# Editing a nanobody against RbfA

The target was the 30S ribosome-binding factor RbfA from Actinomycetota.

Target sequence: MASSRMRRVDEAIREVAADTITKQIKDPRVGFVTVTDVQTTPDLSSARVHVSIFAAPSGPDECLEALNSAHGVVQRELARQLRMKRTPTVEFVIDTTPATAARLEEILEQVDLLDEADPE

Starting nanobody, numbered sequentially along its chain: QVQLVESGGGSVQAGGSLRLSCAASGYVGSIARMGWFRQAPGKEREGVAALVVDILSAYYADSVKGRFTVSLDNAKNTVYLQMNSLKPEDTALYYCAAAMVVRPRSGSLYAVIYWGQGTQVTVSA

Predicted complex (target, then binder):
């Protein structure tokens, strides 16, 4: 079971990755993607970022290739925004679980929605 | 709340043209990506065209390249899909989608996708 500190690290990486993928990765092949989970090694050497691909114009494989070719953009944002001892290497993997749709519906039910950009 | 409303669907003979519209409203901030998707009866939803909004960079499915064009009218917050040289296999329900970042009351950031209800396009031989 992951420690409470590692759970906080994973959540922080998830937020940065979600924002970065959506706002900064400009390859249109990325399409429409959400970040569902992050698993970071305790020594902070690597982070596996799980993504759900709802629809990509050229299919999920090209979307994943585009994301992985842009991992440096995400890693740079992690270094800029998070105060960790080291910046993990990021790898994107596809999340195929059905729970992703249920989680998104739950999130959307909770809010008066505001478009949120990380201002800093 | 965010709303995407498609219009411009209809029936046309093969070789004809249609222009779809998707008006976005109820959001605060900016939409990062907008796209057009379609679903024919008995088939999976497939991507047709996507636009990275801030740089106006577009990508098209191979099946529609050269025939379809996606564009944006910033003054109306509306994305268009110009469909030329239509074929019977283009018959489908066409959906607009928008990708953006939201923050629920819990304070967490999420990348989310909003979908319109769809507009029917029918191309007869």
């Amino acid at each position: 079971m992951a420690s409470s500190r590692m759970r906080r690290v994973d959540e922080a990486i998830r937020e940065v990755a979600a924002d970065t993928i959506t706002k900064q990765i400009k390859d249109p092949r990325v399409g429409f993607v959400t970040v569902t989970d992050v698993q970071t090694t305790p020594d902070l050497s690597s982070a596996r970022v799980h993504v759900s691909i709802f629809a990509a114009p050229s299919g999920p494989d090209e979307c994943l290739e585009a994301l992985n070719s842009a991992h440096g953009v995400v890693q740079r944002e992690l270094a800029r925004q998070l105060r960790m001892k080291r910046t993990p290497t990021v790898e994107f993997v596809i999340d195929t679980t059905p729970a992703t749709a249920a989680r998104l519906e739950e999130i959307l039910e909770q809010v008066d929605l505001l478009d949120e950009a990380d201002p800093e | 709340q965010v709303q995407l409303v498609e219009s411009g669907g209809g029936s046309v003979q093969a070789g004809g043209s249609l222009r779809l519209s998707c008006a976005a409203s109820g959001y605060v901030g900016s939409i990062a990506r907008m796209g057009w998707f379609r679903q024919a009866p008995g088939k999976e939803r497939e991507g047709v065209a996507a636009l990275v909004v801030d740089i106006l960079s577009a990508y098209y499915a191979d099946s529609v390249k050269g025939r379809f064009t996606v564009s944006l009218d910033n003054a109306k917050n509306t994305v268009y899909l110009q469909m030329n040289s239509l074929k019977p296999e283009d018959t489908a329900l066409y959906y607009c989608a928008a990708a953006m970042v939201v923050r629920p009351r819990s304070g967490s950031l999420y990348a989310v996708i909003y979908w319109g209800q769809g507009t029917q396009v029918t191309v007869s031989a």

Every structure and binding verdict here came from computation, not experiment.

Variant 1. The edits were A32->Q/A99->Q. A32 in CDR1 had rested against target T22, and A99 in CDR3 against target F32. Given these edits, the binder was predicted to bind better, and it became the running best. Q32 reached target K23 as well as T22. Q99 kept the F32 contact, added T22 and hydrogen-bonded to the backbone of target V33. Glutamine's length and polar tip probably reached partners that alanine could not, though neither edit was tested alone.

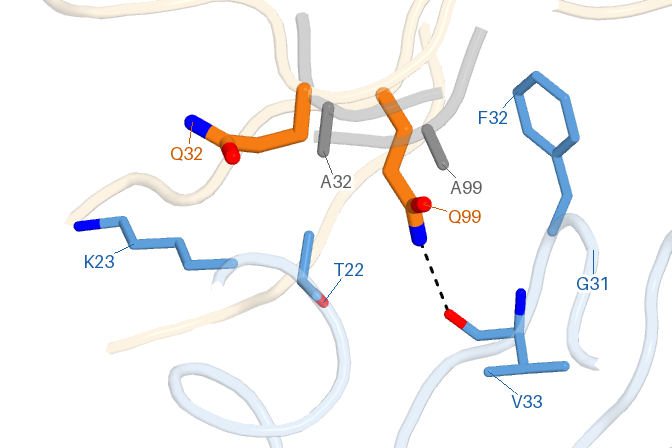
A32->Q/A99->Q near target T22, K23, F32 and V33, with old side chains gray, new ones orange and target residues blue. Each close-up shows one of several predicted models, with close polar atoms joined by dashes; only those that persist from model to model count as bonds in the text.

Variant 2. The edit was Y59->M in CDR2, where the tyrosine had lain against target P28 and P57. With it installed, the binder was predicted to be about equivalent, so the running best stood. M59 kept P28 and exchanged P57 for target R29, suggesting that a flexible nonpolar chain could substitute for the ring.

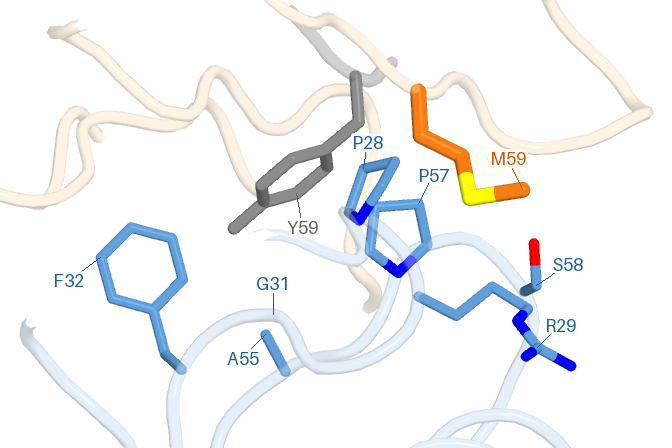
Y59->M beside target P28, R29 and P57.

Variant 3. S106->E changed a CDR3 serine with no consistent target contact. The predicted result was essentially no change in binding, and the edit was not kept. E106 found no lasting partner either, which probably explained why the added charge mattered little.

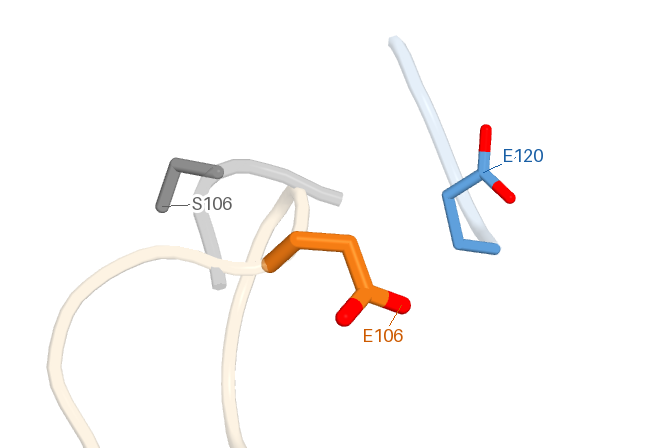
S106->E shown with target E120.

Variant 4. The edits were I55->M/L109->H. I55 in CDR2 had touched target K26. L109 in CDR3 had lain against target E15 and D19, with backbone hydrogen bonds to R14 and E15. This variant was predicted to bind far more loosely than the running best and was dropped. It could not be placed reliably on the target, leaving no new contacts to interpret. Histidine may have fitted the helix surface poorly, but M55 could also have been responsible.

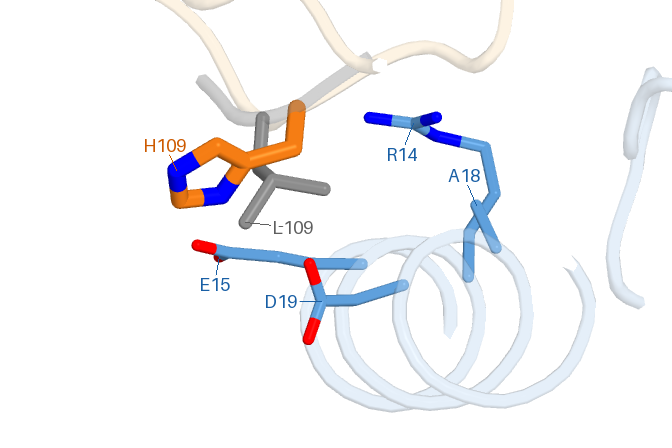
L109->H beside target R14, E15, A18 and D19.

Variant 5. D54->Y/I55->E altered two CDR2 neighbors of target K26: D54 had formed a salt bridge with it, and I55 had pressed against it. Given this pair, the binder was expected to bind far worse, and no trustworthy complex emerged. The pair was discarded. Moving the negative charge one position along apparently could not replace an acid and a nonpolar side chain sharing the lysine.

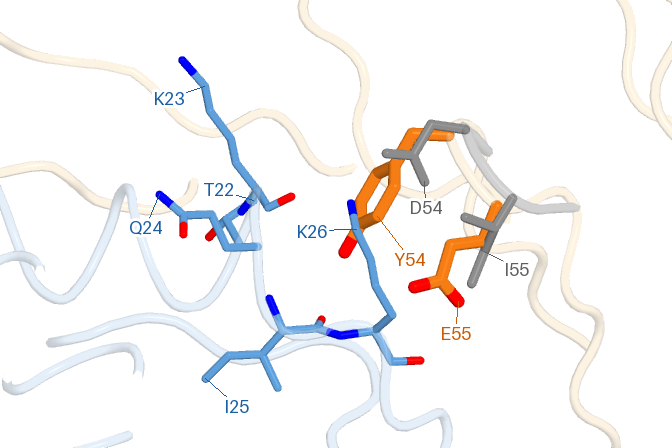
D54->Y/I55->E near target K23, I25 and K26.

Variant 6. The edits were D54->A/I113->Y. D54 had paired with target K26, while I113 in CDR3 had sat against target F32 and F54. With both installed, the binder was predicted to be inferior and was set aside. Y113 kept both aromatic contacts and hydrogen-bonded to the backbone of target V33, but A54 had no stable partner, and binder Q99 lost target F32. The missing salt bridge was a plausible cost, as was crowding by the tyrosine.

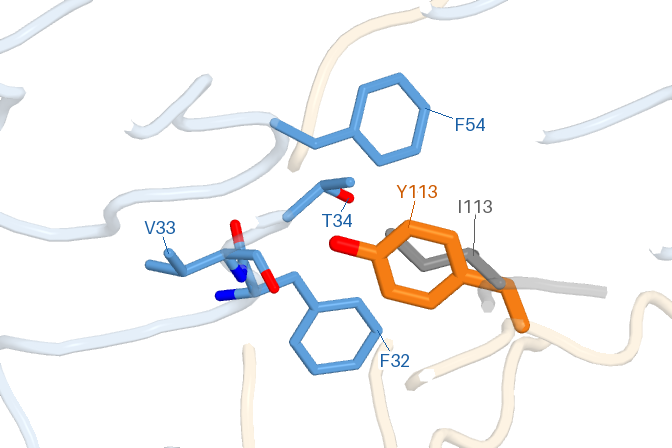
I113->Y beside target F32, V33, T34 and F54.

Variant 7. D54->P/Y110->I replaced the acid paired with target K26 and a CDR3 tyrosine that had touched target R14, I107 and V111. The predicted result was a large loss of binding, with no dependable placement, and the edits were dropped. Proline removed the charge and restricted the backbone, while isoleucine lacked the ring's reach. Either could have done the damage.

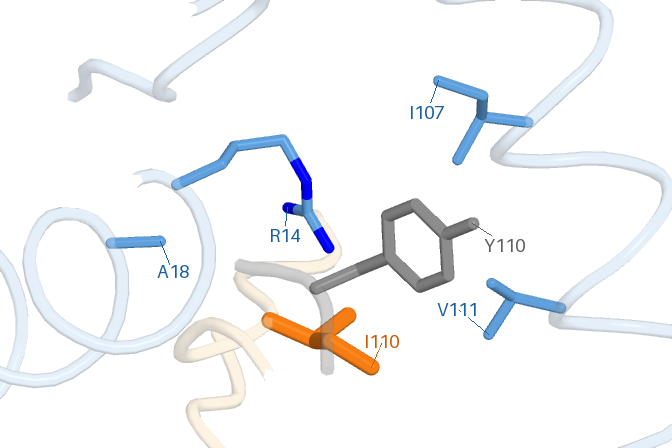
Y110->I among target R14, A18, I107 and V111.

Variant 8. The edit was Y114->E in CDR3, where the tyrosine had only grazed target D112 and D115. The resulting binder was predicted to be looser than the running best and was not kept. E114 sat close to target D112, so repulsion between the two acids was the likely cause.

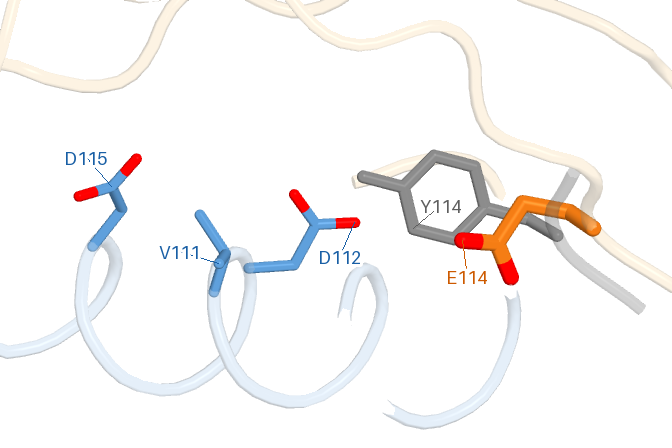
Y114->E near target V111, D112 and D115.

Variant 9. The edits were A58->V/Y114->R. A58 in CDR2 had made no regular target contact, and Y114 had skimmed target D112 and D115. Given these edits, the binder was predicted to bind better and became the running best. R114 lay against target D112 and formed a salt bridge with it, while V58 just brushed target P28. Together with variant 8, this suggested that a positive charge suited the acidic patch, although a contribution from V58 could not be excluded.

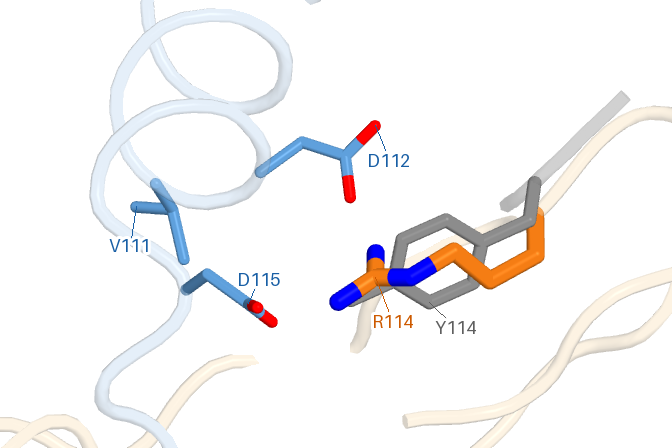
Y114->R near target V111, D112 and D115.

Variant 10. P104->L replaced a CDR3 proline that had rested on target V111. With it installed, the binder was predicted to be superior and took over as the running best. L104 still touched V111. Elsewhere, framework G47 gained a backbone hydrogen bond with target A55 and framework W115 met target F54, while binder R103 and S108 lost polar links to target E15 and E11, respectively. Releasing proline's constraint may have let the binder settle differently, since the local contact alone did not explain the gain.

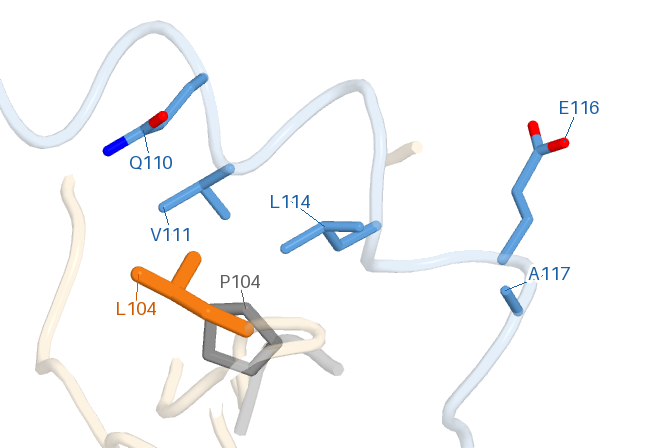
P104->L near target Q110, V111 and L114.

Variant 11. The edits were M34->T/V102->F. M34 in CDR1 had lightly touched target F32, and V102 in CDR3 had grazed target V111. The predicted result was a large loss of binding, and both were discarded. T34 still brushed F32, F102 had no consistent partner, and binder G47, A50 and V52 lost contacts with target A55, P57 and K26, respectively. Such marginal residues may have mattered by supporting the binder's own shape.

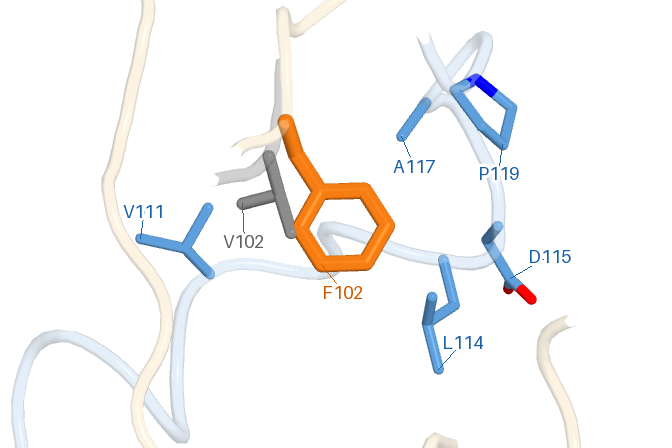
V102->F near target V111, L114 and P119.

Variant 12. The edits were Y27->F/V52->I. Y27 in CDR1 had touched target P119, and V52 in CDR2 had lain against target K26 and P28. This binder was predicted to be looser than the running best, which stayed in place. Both positions kept their partners and I52 added target D27, but the framework contacts gained in variant 10 disappeared. The extra bulk may have nudged the binder aside, though the missing hydroxyl could also have mattered.

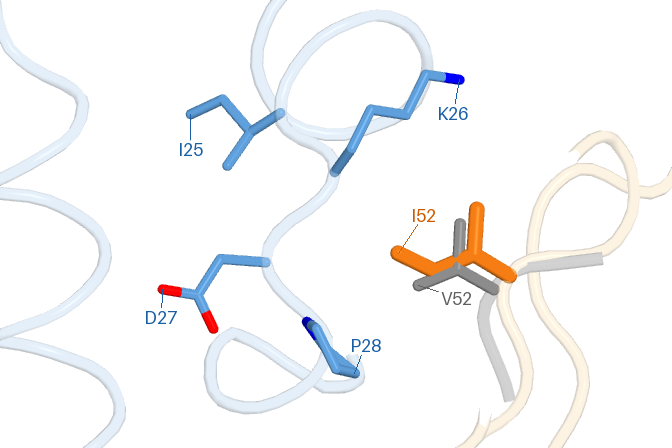
V52->I beside target K26, D27 and P28.

Variant 13. The edits were Q32->D/Q99->H. Q32 had touched target T22 and K23, while Q99 had touched target T22 and F32 and bonded to the V33 backbone. Given this pair, the binder was expected to bind far worse and was dropped. D32 lost K23 despite its opposite charge, and H99 lost T22 while retaining F32 and the hydrogen bond. Glutamine's reach and flexibility seemed to matter at one or both sites.

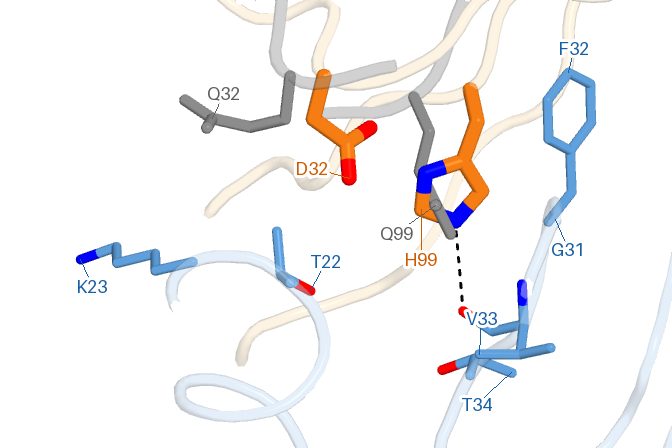
Q32->D/Q99->H near target T22, K23, F32 and V33.

Variant 14. R33->G removed a CDR1 side chain that had hydrogen-bonded to the backbone of target I21 and I25 and lain against target V30 and F32. With it installed, the binder was predicted to be far inferior, with no reliable complex, and it was set aside. This lone edit suggested that the arginine was an anchor, though glycine may also have loosened the loop.

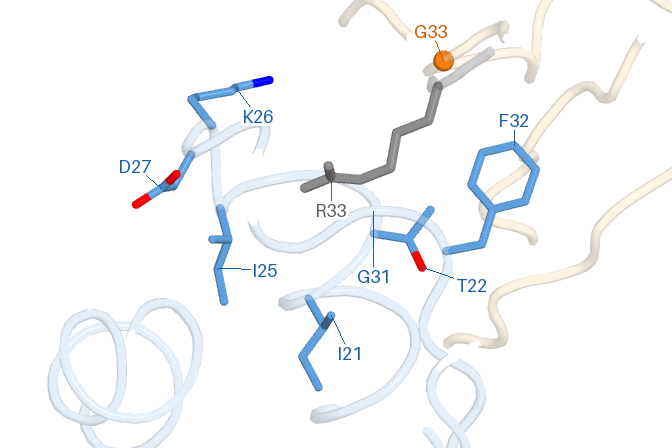
R33->G among target I21, I25 and F32.

Variant 15. The edits were D54->N/R103->G. D54 had formed a salt bridge with target K26, and R103 in CDR3 another with target E120. The predicted result was a large loss of binding, and the pair was dropped. No convincing placement remained, plausibly because two charge pairs vanished at once.

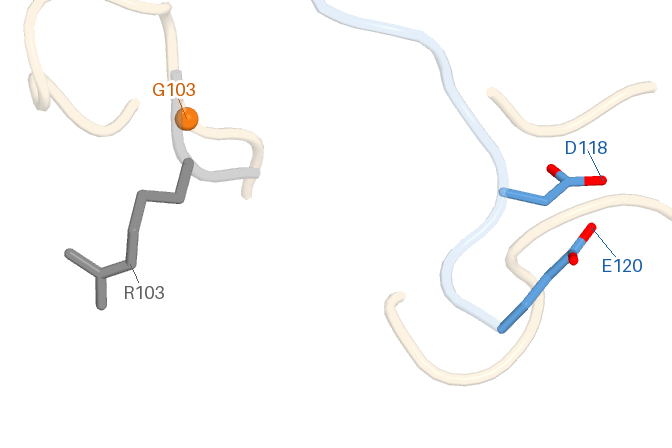
R103->G near target D118 and E120.

Variant 16. The edits were G107->Y/V112->T, both in CDR3. G107 had skimmed target E15, and V112 had nestled against target L108 and V111. This binder was predicted to be far looser than the running best and was not kept. Y107 still only grazed E15, T112 lost V111, and binder G47 lost its bond to target A55. Threonine's hydroxyl may have suited the nonpolar patch poorly, or replacing glycine may have strained the loop.

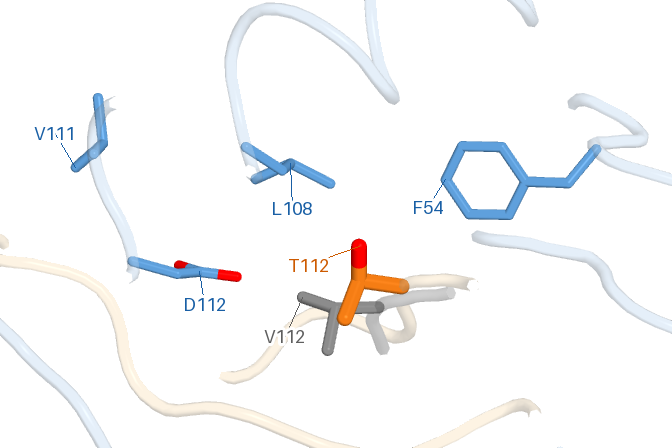
V112->T near target L108, V111 and D112.

The overall best was variant 10, carrying A32->Q/A58->V/A99->Q/P104->L/Y114->R. It was predicted to bind far better than the starting nanobody, with a confidently modelled interface.

Final sequence: QVQLVESGGGSVQAGGSLRLSCAASGYVGSIQRMGWFRQAPGKEREGVAALVVDILSVYYADSVKGRFTVSLDNAKNTVYLQMNSLKPEDTALYYCAAQMVVRLRSGSLYAVIRWGQGTQVTVSA

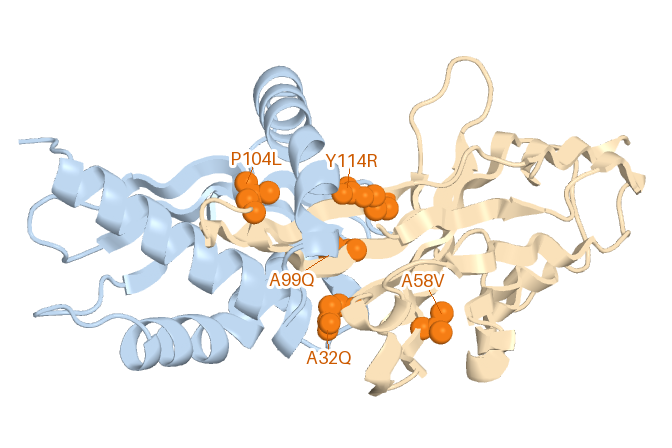
The final complex, with the target pale blue, the binder pale orange and side chains that differ from the start as orange spheres.

For this target, the predictions favored binder R33 bonding to the backbone of target I21 and I25, with glutamines at binder positions 32 and 99 reaching target T22, K23 and V33. They favored nonpolar cover of target F32 and F54 by binder F37, I113 and W115, and of target L108 and V111 by binder L104, Y110 and V112. Matching charges also featured: binder D54 with target K26, R114 with target D112, and R103 with target E120. Binder positions 59 and 106 tolerated the replacements tried.

The clearest things to avoid were removing binder R33 and placing an acid at binder position 114. Every replacement of binder D54 or I55 also fared worse in the predictions, though always alongside a second edit.